User: Which surface of the target does this 68-residue minibinder cover, and which mutations improve the fit? The target is the C-terminal domain-containing protein Tdi1, a type VI secretion immunity protein from Pseudomonadota.
Target sequence: MIDVDDINEAWGWVGMSAVEVLGANAFGNLIIRDEDDHFWCLRPQELVCEPLARSRAALDALAYNQDFLNDWYMPEAVRLAEAALGPLTEGRKYCLKIPSALGGHYGCDNLATVPLAELIRFSGEGAQQFDGLPRWN
Starting binder sequence: VSDLRGYLFVKKFPDEDRIRNLRRLLEANARNPKLSPASKARFREVLEEALAVAEARYRELQREAGRR

Expert: It covers a mostly greasy patch edged with charge. The target offers Phe122 and Phe130 on helices, Ile98, Ala101 and Leu102 on a loop, and Leu133, Pro134 and Trp136 near its C-terminus. Glu118, Arg121 and Glu125 supply the charge. The binder lays an N-terminal loop and two helices over this, with Phe9, Leu25, Phe43 and Leu47 among its greasy contacts. These structures and the binding calls alike are computed predictions; nothing here is measured.

User: Start with S2T, in the N-terminal loop. How does that mutant compare with the starting design?

Expert: Predicted affinity is essentially unchanged, so the starting design remains the current lead. Ser2 only grazes target Asp71, and Thr2 has no lasting contact at all. Both are small and polar, and the position seems too far out to matter much.

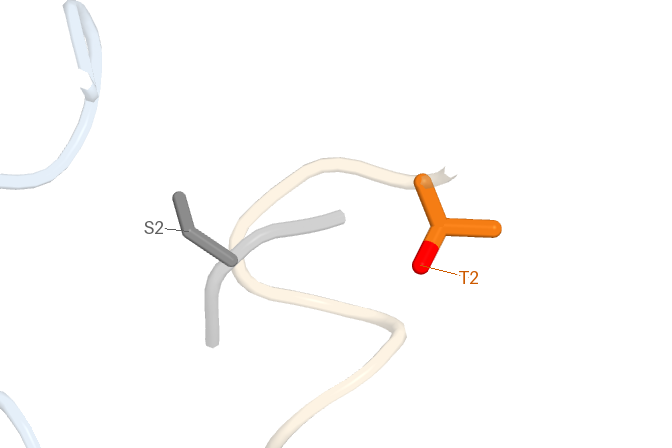
S2T on the binder, with the old side chain in gray and the new one in orange; target residues would be blue, but none is close enough to be drawn. Throughout, dashed lines are the polar contacts of just the one model drawn; only those that persist from model to model count as bonds in the text.

User: What about V53L, on helix 2?

Expert: This one also leaves predicted affinity about level, and the current lead stays. Val53 lightly touches target Ile98; the longer Leu53 lightly touches Gly103 and His105 instead. The pose shifts, and binder Asn21 loses its contact with target Trp136. One weak contact is traded for others, which probably explains the flat result.

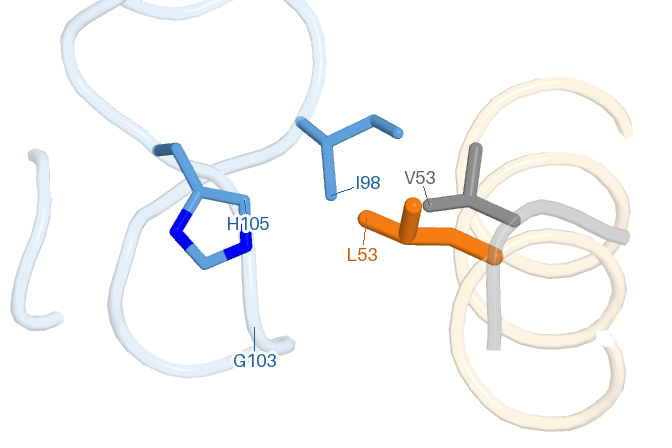
V53L on the binder, near target residues Ile98, Gly103 and His105.

User: And D3E, back in the N-terminal loop?

Expert: There is no real change in predicted affinity, and the lead is kept. Neither Asp3 nor Glu3 holds a steady contact with the target, and both carry a negative charge. Asn21 again loses Trp136 in this model, so that contact looks easily disturbed.

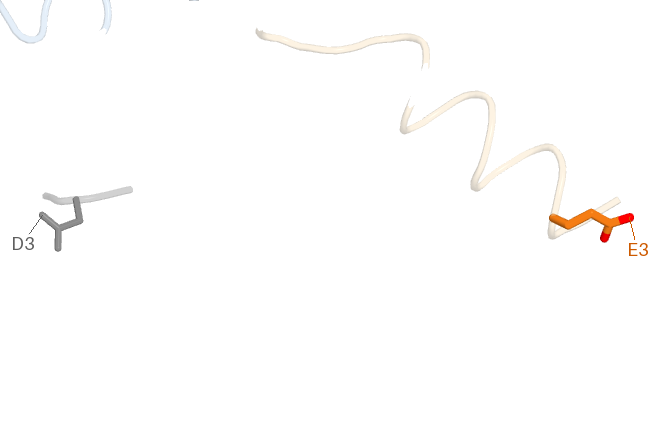
D3E on the binder, with no target residue close enough to be drawn.

User: Now S39G, on helix 2. What happens?

Expert: Predicted affinity is far lower, and the mutation is dropped. In the current lead, Ser39 hydrogen-bonds to target Glu125. Glycine has no side chain to do that, and it also tends to loosen helices; either could contribute. The prediction no longer settles on a trustworthy placement, so the mutant's own contacts can't be read.

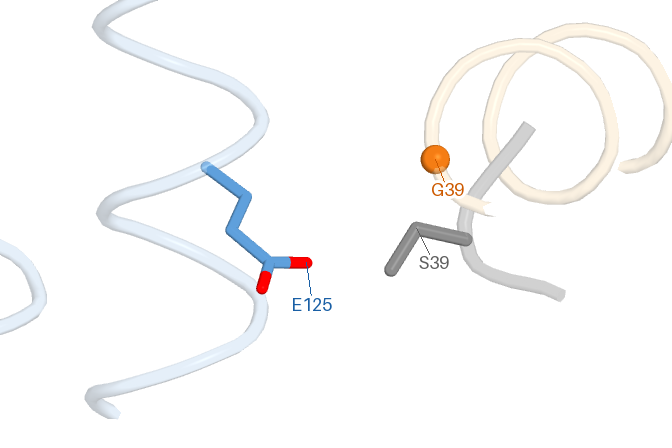
S39G on the binder, near target residue Glu125.

User: At the same position, how does S39R do?

Expert: Predicted affinity is about the same as the lead's, so Ser39 stays. Arg39 replaces the hydrogen bond with a salt bridge to target Glu125, but it also sits close to Arg121, another positive charge. Attraction and repulsion may roughly cancel. The pose shifts too, and Asn21 now rests against target Pro134.

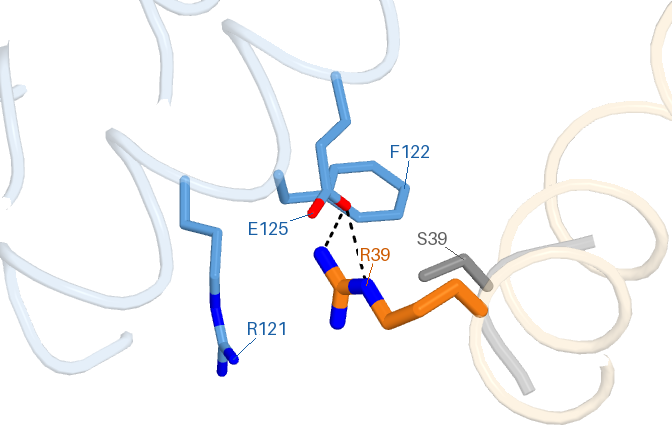
S39R on the binder, near target residues Arg121, Phe122 and Glu125.

User: Next is E49I, further along helix 2.

Expert: Predicted affinity is lower, and Glu49 is retained. The contacts don't explain why: Glu49 lies against target Ile98, and so does Ile49. A greasy side chain beside a greasy residue sounds favorable, yet the prediction goes the other way.

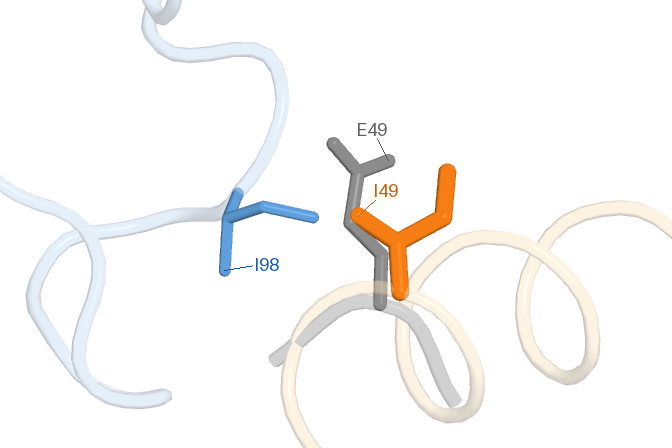
E49I on the binder, near target residue Ile98.

User: Does N21L, on helix 1, change anything?

Expert: Not noticeably: predicted affinity holds level, and the lead is unchanged. Asn21 and Leu21 both lie against target Trp136. The pose shifts, and binder Val10 picks up a contact with Leu102. Extra greasiness at position 21 seems to add little by itself.

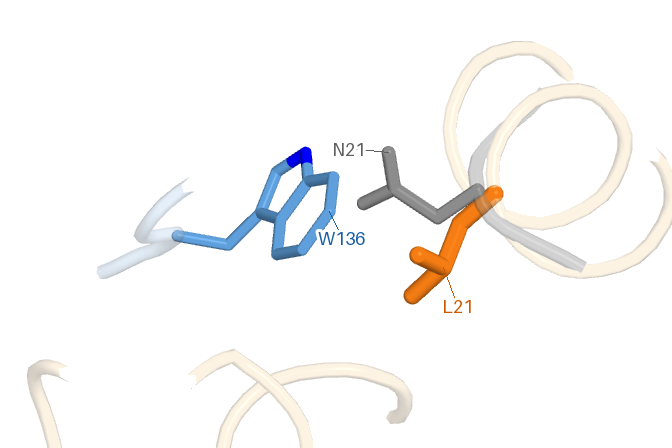
N21L on the binder, near target residue Trp136.

User: What does L35Y do, in the loop between the helices?

Expert: It makes predicted affinity much lower, so Leu35 stays. Leu35 lies against target Glu125 in the current lead. Tyrosine is bulkier and carries a polar hydroxyl, and the space may not accommodate it. No reliable pose comes out for this mutant.

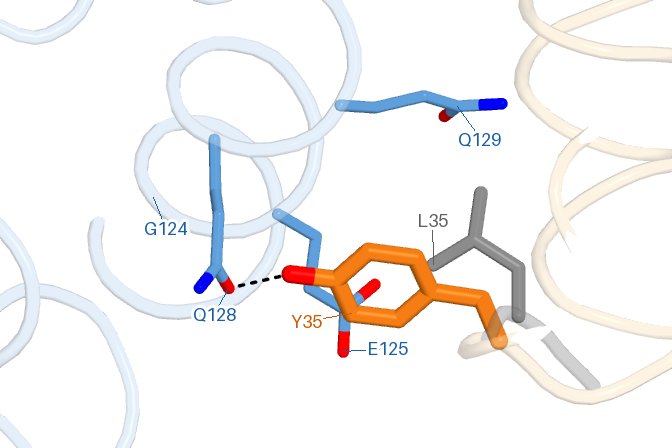
L35Y on the binder, near target residues Gly124, Glu125, Gln128 and Gln129.

User: V46A is a small trim on helix 2. Where does it land?

Expert: Far below the lead in predicted affinity; Val46 is kept. Its contacts are light but numerous, reaching target Lys97, Ile98, Pro99, Leu102 and Phe122. Alanine is smaller and probably leaves part of that greasy space empty. The predicted placement is too uncertain to show what remains.

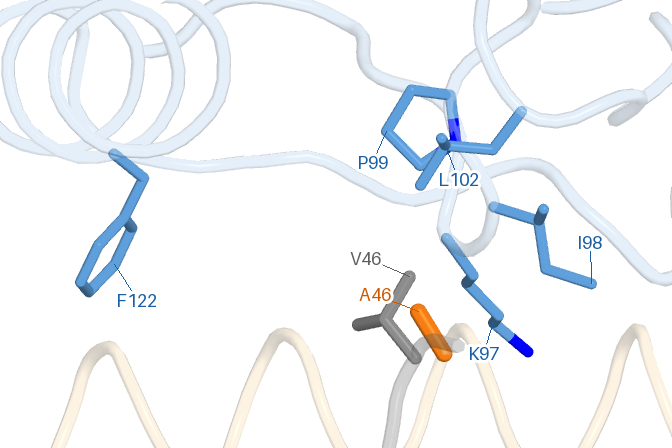
V46A on the binder, near target residues Lys97, Ile98, Pro99, Leu102 and Phe122.

User: Take a double mutant, L35K with F43M. How does it fare?

Expert: Predicted affinity is far lower, and neither mutation is carried forward. Leu35 lies against target Glu125, while Phe43, on helix 2, covers Phe122, Glu125 and Gly126. The pair swaps a greasy side chain for a charged one and removes an aromatic ring. Either could be at fault, and this mutant can't separate them. Its binding pose isn't dependable either.

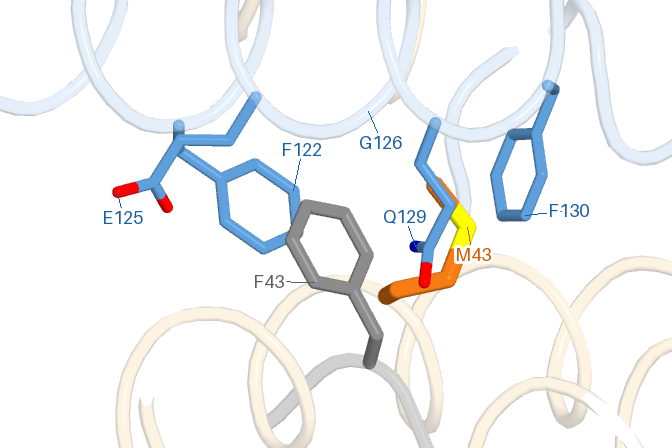
F43M, from the double mutant with L35K, near target residues Phe122, Glu125, Gly126, Gln129 and Phe130.

User: Then L22Q, on helix 1?

Expert: Predicted affinity is higher, and L22Q becomes the current lead. Leu22 merely brushes target Leu102. The side chain of Gln22 hydrogen-bonds to the backbone of that same residue, something leucine cannot do. That new bond is a likely reason for the gain, although the pose also shifts.

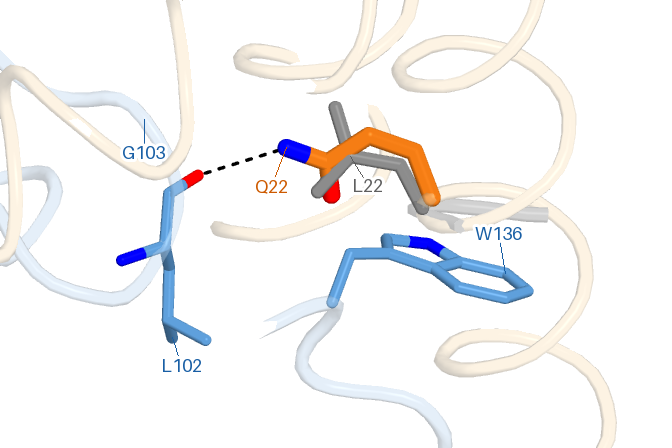
L22Q on the binder, near target residues Leu102, Gly103 and Trp136.

User: With Gln22 in place, what does A28I do on the same helix?

Expert: Predicted affinity is higher again, so A28I joins the lead. Ala28 makes only slight contact with target Gln129 and Leu133, whereas the larger Ile28 presses against Phe130 and Leu133. Two neighbors give ground: Leu25 loses Leu133, and Leu47 loses Phe130. The added greasy bulk probably more than makes up for that.

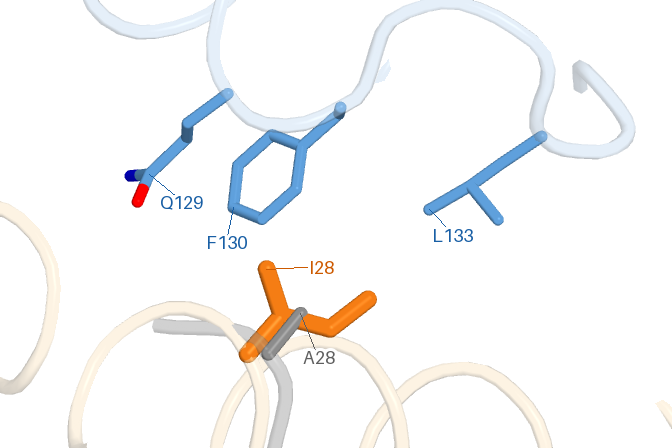
A28I on the binder, near target residues Gln129, Phe130 and Leu133.

User: How about L47M, on helix 2?

Expert: Predicted affinity is far lower, and Leu47 remains. In the current lead it packs against target Leu102. Methionine is also greasy but more flexible and differently shaped, so it may fill the space less well. With no pose to rely on, that stays a guess.

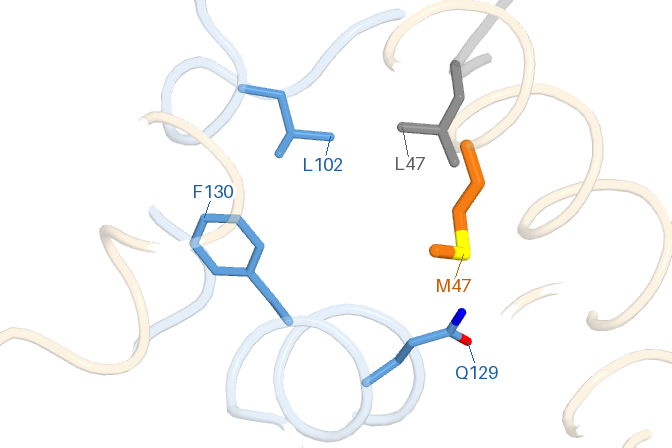
L47M on the binder, near target residues Leu102, Gln129 and Phe130.

User: Another pair: N21D on helix 1 with R42Q on helix 2.

Expert: Predicted affinity is higher, and both mutations enter the lead. Asn21 only skims target Pro134 and Trp136, while Asp21 hydrogen-bonds to Trp136. Arg42 gives up a salt bridge with Glu118; Gln42 hydrogen-bonds to Arg121 instead and still lies against Phe122. The pose shifts, and the N-terminal loop gains contacts: the backbones of Tyr7 and Leu8 hydrogen-bond to Arg135 and Trp136, and Phe9 reaches Leu47 of the target. The new hydrogen bonds may help, but the gain can't be assigned to either mutation alone.

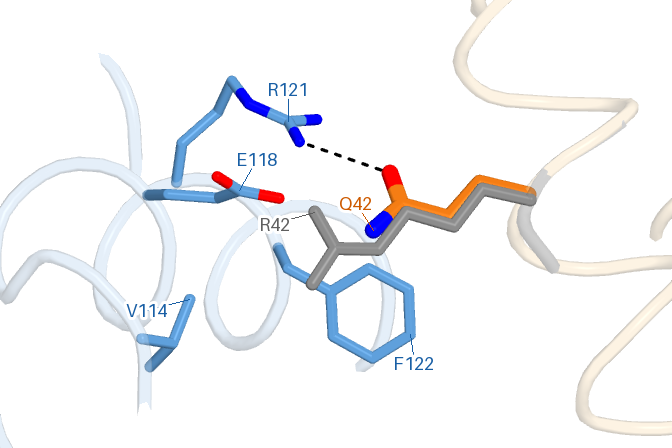
R42Q, from the double mutant with N21D, near target residues Val114, Glu118, Arg121 and Phe122.

User: Back to position 39 on this newer lead. What does S39E do?

Expert: It sends predicted affinity far lower, so serine stays. Ser39 now hydrogen-bonds to both Arg121 and Glu125 of the target. Glu39 puts a negative charge close to Glu125, and that repulsion is a plausible cause. The pose shifts: Tyr7, Leu8 and Phe9 lose the contacts just described, while Tyr7 gains Tyr106 and both Arg18 and Gln22 gain Trp136.

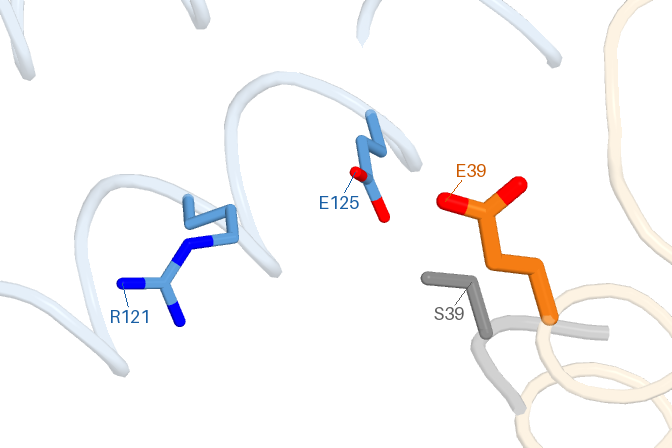
S39E on the binder, near target residues Arg121 and Glu125.

User: And F43L, on helix 2?

Expert: Predicted affinity is far lower, and Phe43 is kept. Phe43 covers target Phe122, Glu125 and Gly126. Leucine is greasy too, but smaller and without a ring, so the aromatic face is probably what's missed. The model gives no pose firm enough to confirm it.

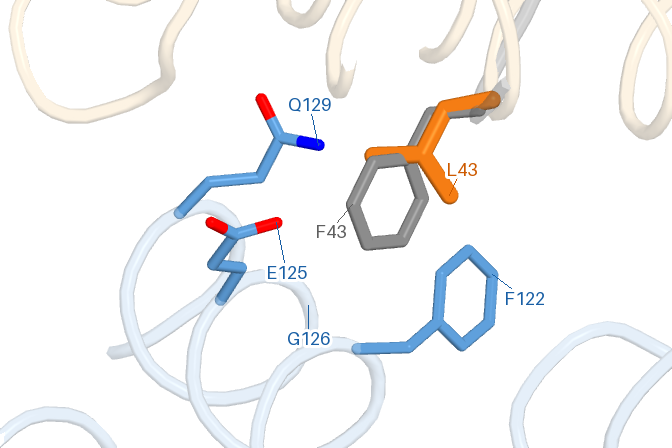
F43L on the binder, near target residues Phe122, Glu125, Gly126 and Gln129.

User: Which design comes out best overall?

Expert: The best is the lead carrying L22Q, A28I, N21D and R42Q. Its predicted affinity is far higher than the starting design's, and its modelled interface is confident.
Final binder sequence: VSDLRGYLFVKKFPDEDRIRDQRRLLEINARNPKLSPASKAQFREVLEEALAVAEARYRELQREAGRR

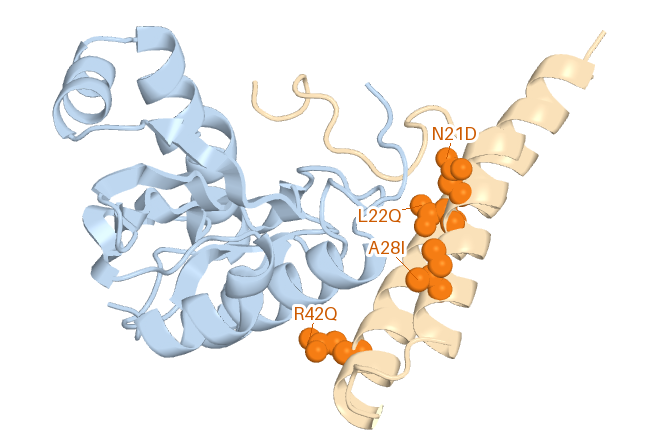
The whole final complex, target in pale blue and binder in pale orange, with the mutated side chains Asp21, Gln22, Ile28 and Gln42 as orange spheres.

User: So what does this target want from a binder?

Expert: The predictions favor a snug greasy core with well-placed polar groups around it. On helix 2, keep Phe43 against Phe122, Leu47 against Leu102, and Val46 near Ile98; F43L, L47M and V46A all cost heavily. On helix 1, a bulky greasy residue at 28 suits Phe130 and Leu133, and glutamine at 22 suits the backbone of Leu102. Asp21 and Gln42 are favored as a pair, their separate shares unknown.

Position 39 sits between Arg121 and Glu125. Serine works there and arginine is tolerated, but glycine and glutamate are best avoided. Leucine is the safe choice at 35: tyrosine fares badly, and lysine is tested only alongside F43M. Keep Glu49 as well, though the reason is unclear. Positions 2, 3 and 53 tolerate the similar residues tried, so they offer little leverage.